Engineer: The target is a DUF2087 domain-containing protein from Nocardiopsaceae: MPHPTQIVSSLADPDRLELYARVVGAGAGGLPAEEVRARGSRGRRDMSRLVEAGLVREEGDRLVCVPEVFSAALEEHRPVRRDPVDALFHEGRLSALPARRELRARVFARITDRFFAPGATYTEKQVNAALRSCCDDHSAMRRHLVDEGYLTRDDDGSAYRVVEA

The starting design is a 64-residue minibinder: MTNEEFLEFLAKFSDDDDPTLKRLAERFFEYLDRVISNGDPDDAYALVEILHEIVIYVREAQKR

Folding the sequences together gives this model.
Amino acid sequence: MPHPTQIVSSLADPDRLELYARVVGAGAGGLPAEEVRARGSRGRRDMSRLVEAGLVREEGDRLVCVPEVFSAALEEHRPVRRDPVDALFHEGRLSALPARRELRARVFARITDRFFAPGATYTEKQVNAALRSCCDDHSAMRRHLVDEGYLTRDDDGSAYRVVEA
Amino acid sequence: MTNEEFLEFLAKFSDDDDPTLKRLAERFFEYLDRVISNGDPDDAYALVEILHEIVIYVREAQKR
């Protein structure tokens, strides 16, 4: 599996980063490889680099994103000082809300920091969309974040904001 | 492609006013700057984790 630094270096080139972004944006159906090859030797080189890094694979005549490469690289090269909160997330999703209050608070803080910028205002739909990417029950998590003081909601329920320290 | 152009490109696969994607990208470039400056392997791990979060978020949004 590629080392995390190899993944980072593979995306450090602006043209490769753009190609990777196009493959991600194409979704599960993938990006037509012909679009990349039509760009000549540069396109073929960039495609080869992303494939070698494990970020992309060829499926027939299309390029598809390989999101598993990130977790596989991290698991193989796992840091010595691992935050126990990280073990609760699998493929970016929270598997269960922990029973210990201290650990729950760290989960809430992690999710808030991941998705919500201090000073920004979010609609409930936007909060739900963010939380849906990491939680099966996004409505319950939204309620937890408000109840535990990580987000505030306006009196009329129209807007959410990060509680700033 | 600049970092800002990358954010703009990904944003076309979500709403124009997607502040969550903006937040994820801000974190990505913050850690990218730290990797360049410090070379600490922990920063590279964090950067890869943020990339993973971005890809998951974008793919979840595409299910709509």
């Amino acid at each position: 599996m590629p080392h995390p630094t190899q993944i980072v270096s593979s995306l450090a080139d602006p043209d490769r980063l753009e190609l990777y972004a196009r493959v991600v944006g194409a979704g599960a159906g993938g990006l037509p490889a012909e679009e990349v090859r039509a760009r000549g030797s540069r396109g073929r080189r960039d495609m080869s680099r992303l494939v070698e890094a494990g970020l992309v694979r060829e499926e027939g005549d299309r390029l598809v994103c390989v999101p598993e490469v990130f977790s596989a690289a991290l698991e193989e090269h796992r840091p010595v000082r691992r935050d126990p909160v990280d073990a609760l997330f699998h493929e970016g999703r929270l598997s269960a809300l922990p029973a210990r209050r201290e650990l729950r608070a760290r989960v809430f803080a992690r999710i808030t920091d991941r998705f919500f910028a201090p000073g920004a205002t979010y609609t409930e739909k936007q909060v739900n969309a963010a939380l849906r990417s990491c939680c099966d029950d996004h409505s319950a998590m939204r309620r937890h974040l408000v109840d535990e003081g990580y987000l505030t909601r306006d009196d009329d329920g129209s807007a959410y904001r990060v509680v700033e320290a | 492609m600049t970092n800002e152009e990358f954010l703009e490109f990904l944003a076309k696969f979500s709403d124009d006013d997607d502040p969550t994607l903006k937040r994820l990208a801000e974190r990505f470039f913050e850690y990218l700057d730290r990797v360049i400056s410090n070379g600490d392997p922990d920063d590279a791990y964090a950067l890869v984790e943020i990339l993973h979060e971005i890809v998951i978020y974008v793919r979840e949004a595409q299910k709509r």

Where does it sit?

Analyst: Its first helix lies against the target's Leu17 and Ala21, and its second near Asp113 and Phe115. The third crosses a hydrophobic target surface including Val8, Tyr20, Phe70 and Leu74. All structures and binding changes here are computed predictions, not observations.

Engineer: What does F9A do in the first helix?

Analyst: Predicted binding is greatly improved. Alanine keeps phenylalanine's contacts with target Ala21 and Arg22, while binder Phe28 gains target Leu17. The smaller side chain may let the helices settle better. This variant becomes the reference, the design that changes are made from and compared with.

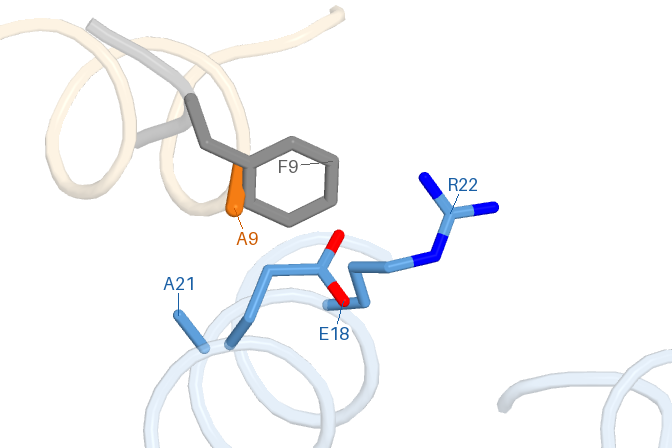
F9A near target Ala21 and Arg22, with the old side chain gray, the new one orange and target residues blue. Only one of the repeated predictions is pictured each time, with dashes for its possible hydrogen bonds; the discussion ignores those that don't recur across predictions.

Engineer: And L51M with H52Q, in the third helix?

Analyst: Predicted binding is improved, and both enter the reference. Flexible Met51 keeps leucine's contacts with target Tyr20 and Phe70 and adds Leu11. Gln52 hydrogen-bonds to target Ser71, which histidine only touched. Either change could be responsible.

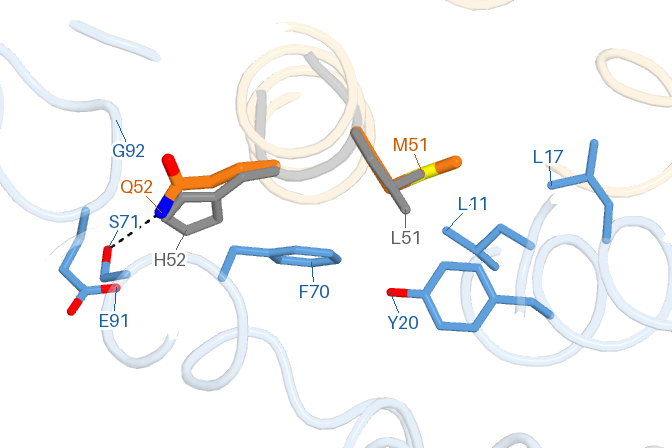
L51M and H52Q with target Leu11, Tyr20, Phe70 and Ser71.

Engineer: What about P41M and R64Q, at opposite ends of that helix?

Analyst: The pair improves predicted binding and is carried forward. Met41 reaches target Thr5, where proline had no stable partner. Gln64 removes a positive charge near target Arg132, plausibly easing repulsion. Their contributions cannot be separated.

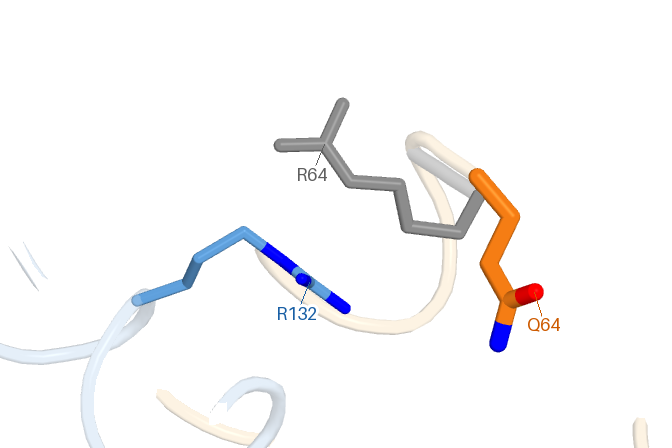
R64Q near target Arg132.

Engineer: How do F28P in the second helix and E53Q in the third fare?

Analyst: Predicted binding is sharply reduced, so the reference stands. Pro28 loses phenylalanine's contact with target Leu17 and may distort the helix. Gln53 trades a salt bridge to target Arg114 for a hydrogen bond. Both could be costly.

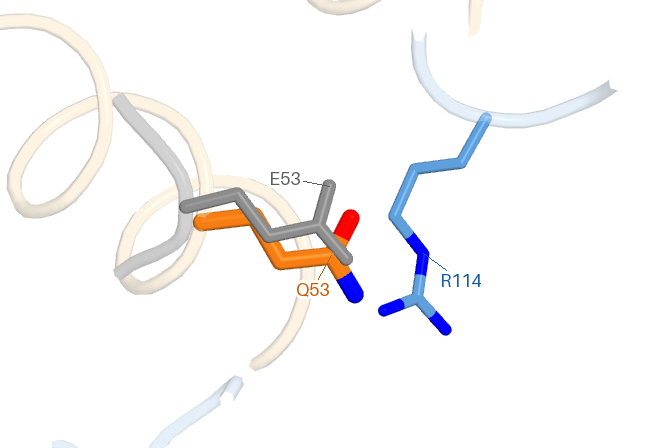
E53Q beside target Arg114.

Engineer: What happens with F6H, in the first helix?

Analyst: It reduces predicted binding. Phenylalanine rests against target Leu17 and Ala21, whereas histidine meets Pro14 and hydrogen-bonds to the Ala12 backbone. Binder Leu10 also loses target Ala21, suggesting that the hydrophobic ring holds this helix in position.

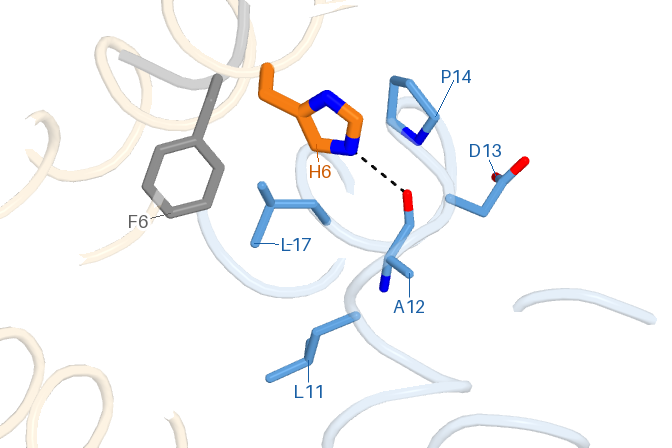
F6H, with the old binder overlaid on the new pose, near target Ala12, Pro14 and Leu17.

Engineer: And M1I at the amino terminus, with Y45N in the third helix?

Analyst: Predicted binding is reduced. Ile1 keeps methionine's partners. Tyr45, however, spans target Pro4, Leu74, Arg78 and Pro79, and asparagine retains only Leu74. Losing the broad ring is the likelier cause, though it is not isolated.

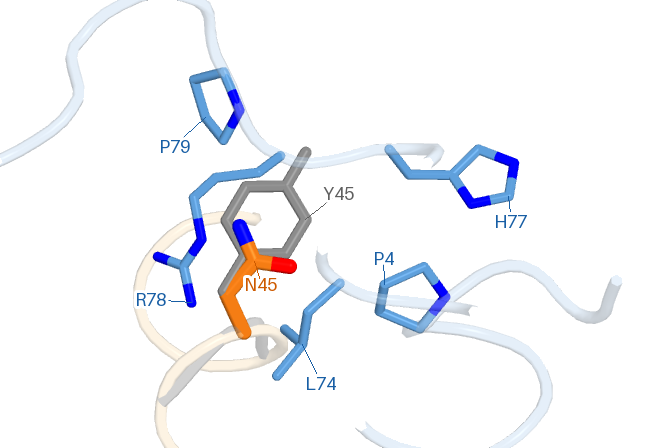
Y45N with target Pro4, Leu74, Arg78 and Pro79.

Engineer: What of E49W with Q62G, both in the third helix?

Analyst: There is a large reduction in predicted binding. Trp49 gains target Phe89 but gives up the salt bridge to Arg78. Gly62 loses glutamine's hydrogen bonds to the target backbone at Val24 and Gly25, which may loosen the helix end. Binder Gln52 also loses its hydrogen bond, so the cause could be shared.

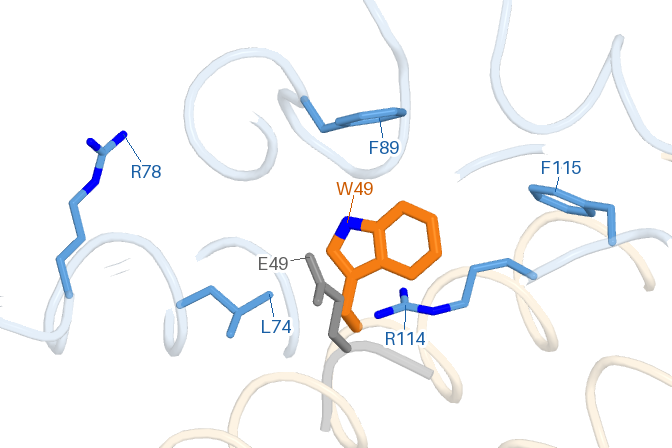
E49W among target Leu74, Arg78 and Phe89.

Engineer: Does E60D, late in that helix, matter?

Analyst: Predicted binding is essentially unchanged, and the reference keeps Glu60. The shorter aspartate still touches target Arg132 and Ser133 and adds a salt bridge to Arg132. The contacts do not explain why that brings no gain.

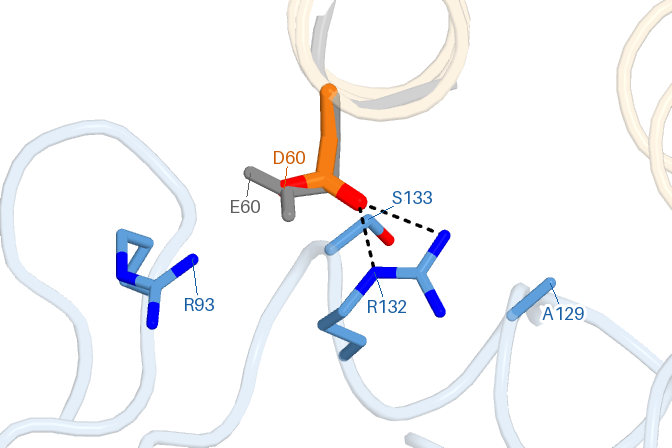
E60D beside target Arg132 and Ser133.

Engineer: And V55G, in the same helix?

Analyst: Predicted binding is greatly reduced. Valine sits among target Tyr20, Val24 and Phe70. Glycine probably leaves a hydrophobic gap and weakens the helix, but this variant's placement is too uncertain to describe new contacts.

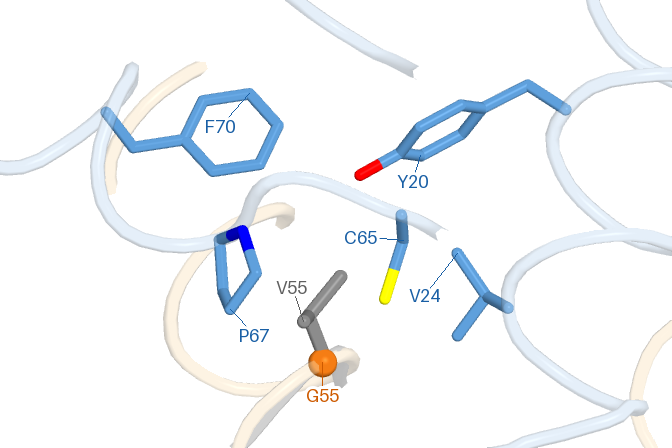
V55G with target Tyr20, Val24 and Phe70.

Engineer: What about L24E in the second helix with L47I in the third?

Analyst: Together they strongly reduce predicted binding. Glu24 replaces leucine's nonpolar contact with target Arg114 by a salt bridge and touches Phe115, while Ile47 keeps target Val8. Partly burying a charge may cost more than the bridge returns, or the branched isoleucine may fit poorly.

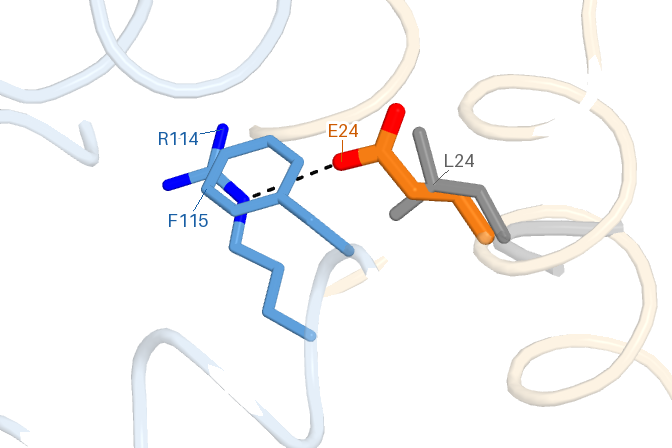
L24E beside target Arg114 and Phe115.

Engineer: How does T20I do, early in the second helix?

Analyst: It leaves predicted binding about unchanged and is not kept. Isoleucine retains threonine's contacts with target Phe115 and Ala130, adding Phe116, Tyr122 and Gln126. Touching more of the target evidently need not help.

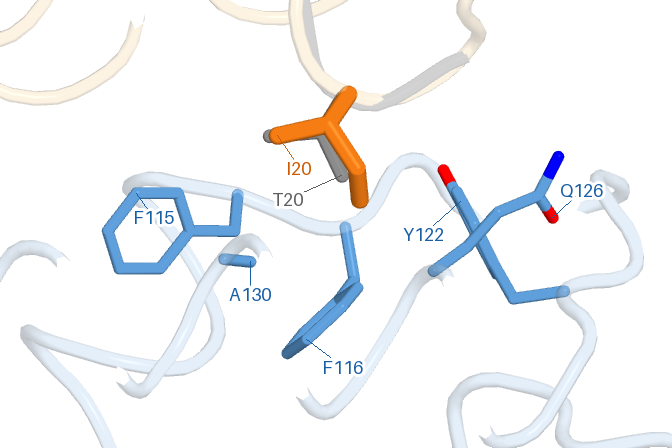
T20I among target Phe115, Phe116, Tyr122, Gln126 and Ala130.

Engineer: And L24F with M41G?

Analyst: Predicted binding is much reduced. Phe24 meets target Phe115 instead of Arg114, and Gly41 loses target Thr5. Binder Phe6 and Leu10 also leave target Ala21. The bulky ring, the flexible glycine or both may shift the helices.

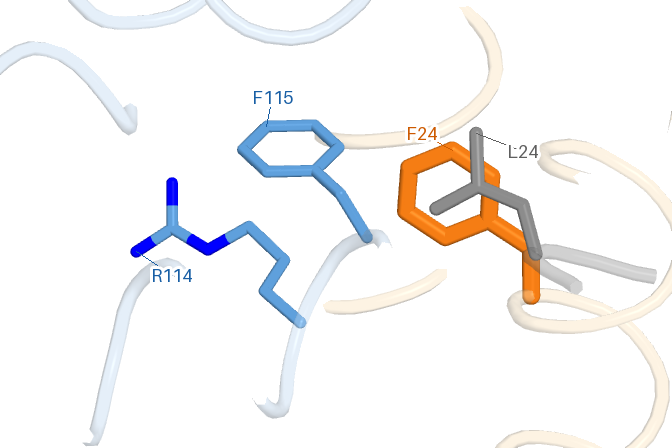
L24F beside target Arg114 and Phe115.

Engineer: What if E49R accompanies E60D?

Analyst: Predicted binding stays roughly unchanged, so neither is adopted. Position 49 swaps its salt bridge with target Arg78 for one with Asp86, still touching Leu74, and Asp60 again pairs with target Arg132. Either charge at 49 seems able to find a partner.

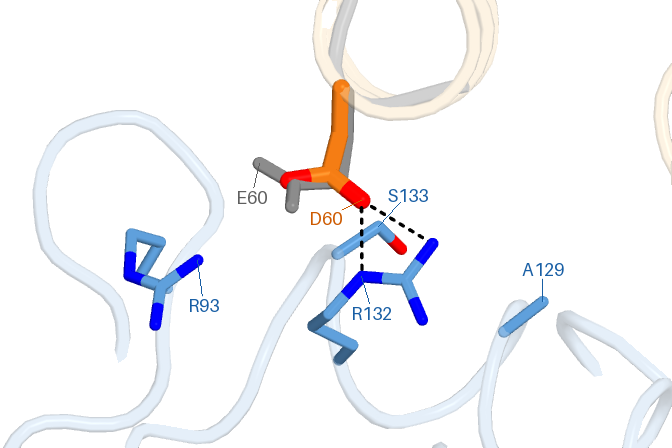
E60D near target Arg132 and Ser133.

Engineer: What do I56T and R59A do in the third helix?

Analyst: They leave predicted binding about the same, and the reference holds. Position 56 moves from target Gly92 to Ser133, while Ala59 drops arginine's contacts with target Cys65 and Pro67. Those contacts appear peripheral.

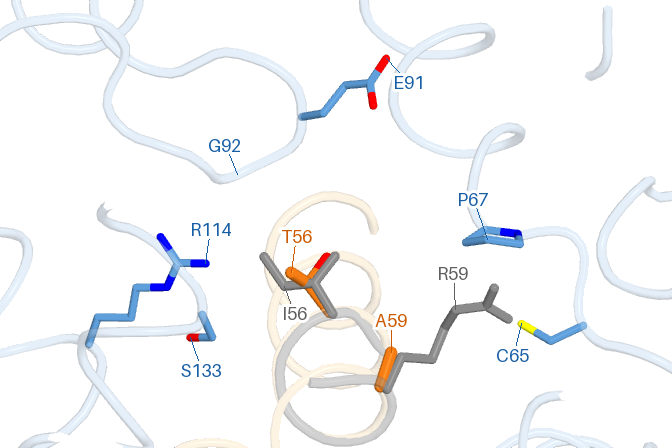
I56T and R59A with target Cys65, Pro67, Gly92 and Ser133.

Engineer: And I56E alone?

Analyst: Again, predicted binding is effectively unchanged. Glutamate loses target Gly92 and only grazes Pro67, Glu91 and Ser133, suggesting that this position contributes little. Ile56 stays.

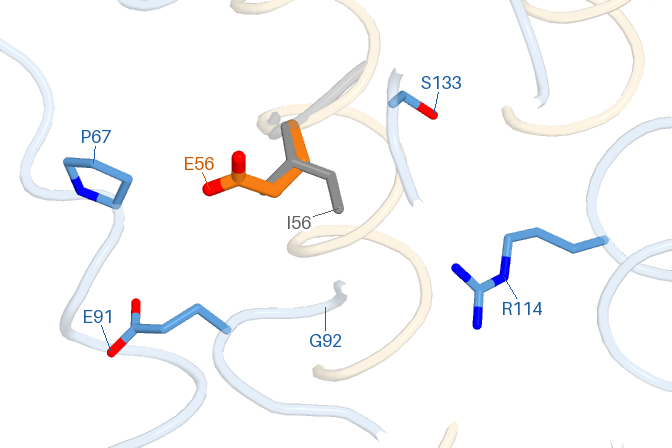
I56E near target Pro67, Glu91, Gly92 and Ser133.

Engineer: What about K12Y, in the loop after the first helix, with T20W?

Analyst: Predicted binding is reduced. Tyr12 removes a positive charge near target Arg22 but finds no lasting partner. Trp20 keeps threonine's contacts and adds target Ser133, while binder Arg23 loses target Phe115 and Phe116. Since isoleucine is tolerated, tryptophan may simply be too large, though K12Y could contribute.

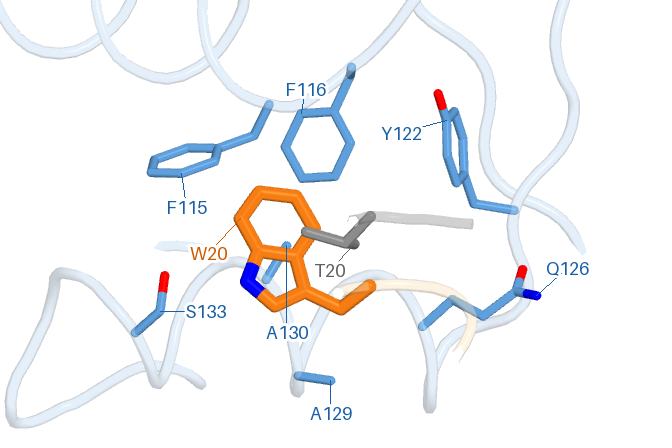
T20W among target Phe115, Phe116, Ala130 and Ser133.

Engineer: Which design is best overall?

Analyst: The reference carrying F9A, P41M, L51M, H52Q and R64Q. Its interface is confidently modelled, and predicted binding is greatly improved over the start. Its sequence is: MTNEEFLEALAKFSDDDDPTLKRLAERFFEYLDRVISNGDMDDAYALVEIMQEIVIYVREAQKQ

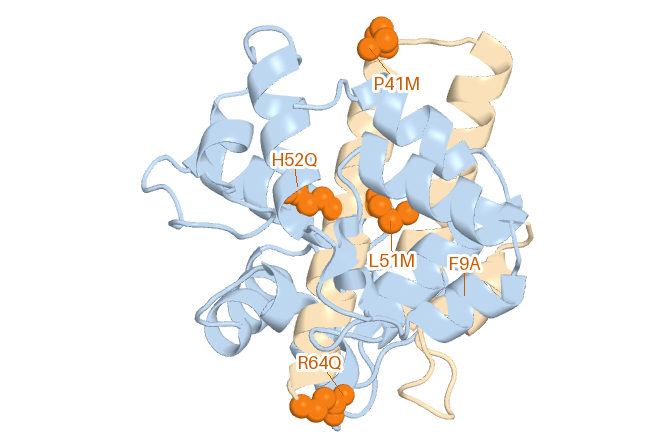
The final complex, with the target pale blue, the binder pale orange and side chains that differ from the start as orange spheres.

Engineer: So what does this target want from a binder?

Analyst: From single changes, the predictions favor small Ala9 and hydrophobic Phe6 near target Ala21, and nonpolar Val55 against target Tyr20, Val24 and Phe70. Paired changes support flexible Met51 with hydrogen-bonding Gln52, and Met41 with neutral Gln64. Less directly, they favor keeping the binder's Leu24, aromatic Phe28 and Tyr45, acidic Glu53 facing target Arg114, and Gln62 reaching the target backbone.

Binder positions 49, 56, 59 and 60 tolerate some variation, and position 20 accepts isoleucine. The predictions argue against glycine or proline at helical contact positions and, more tentatively, against charge or bulk at 24 and tryptophan at 20. An extra salt bridge or contact does not by itself improve predicted binding.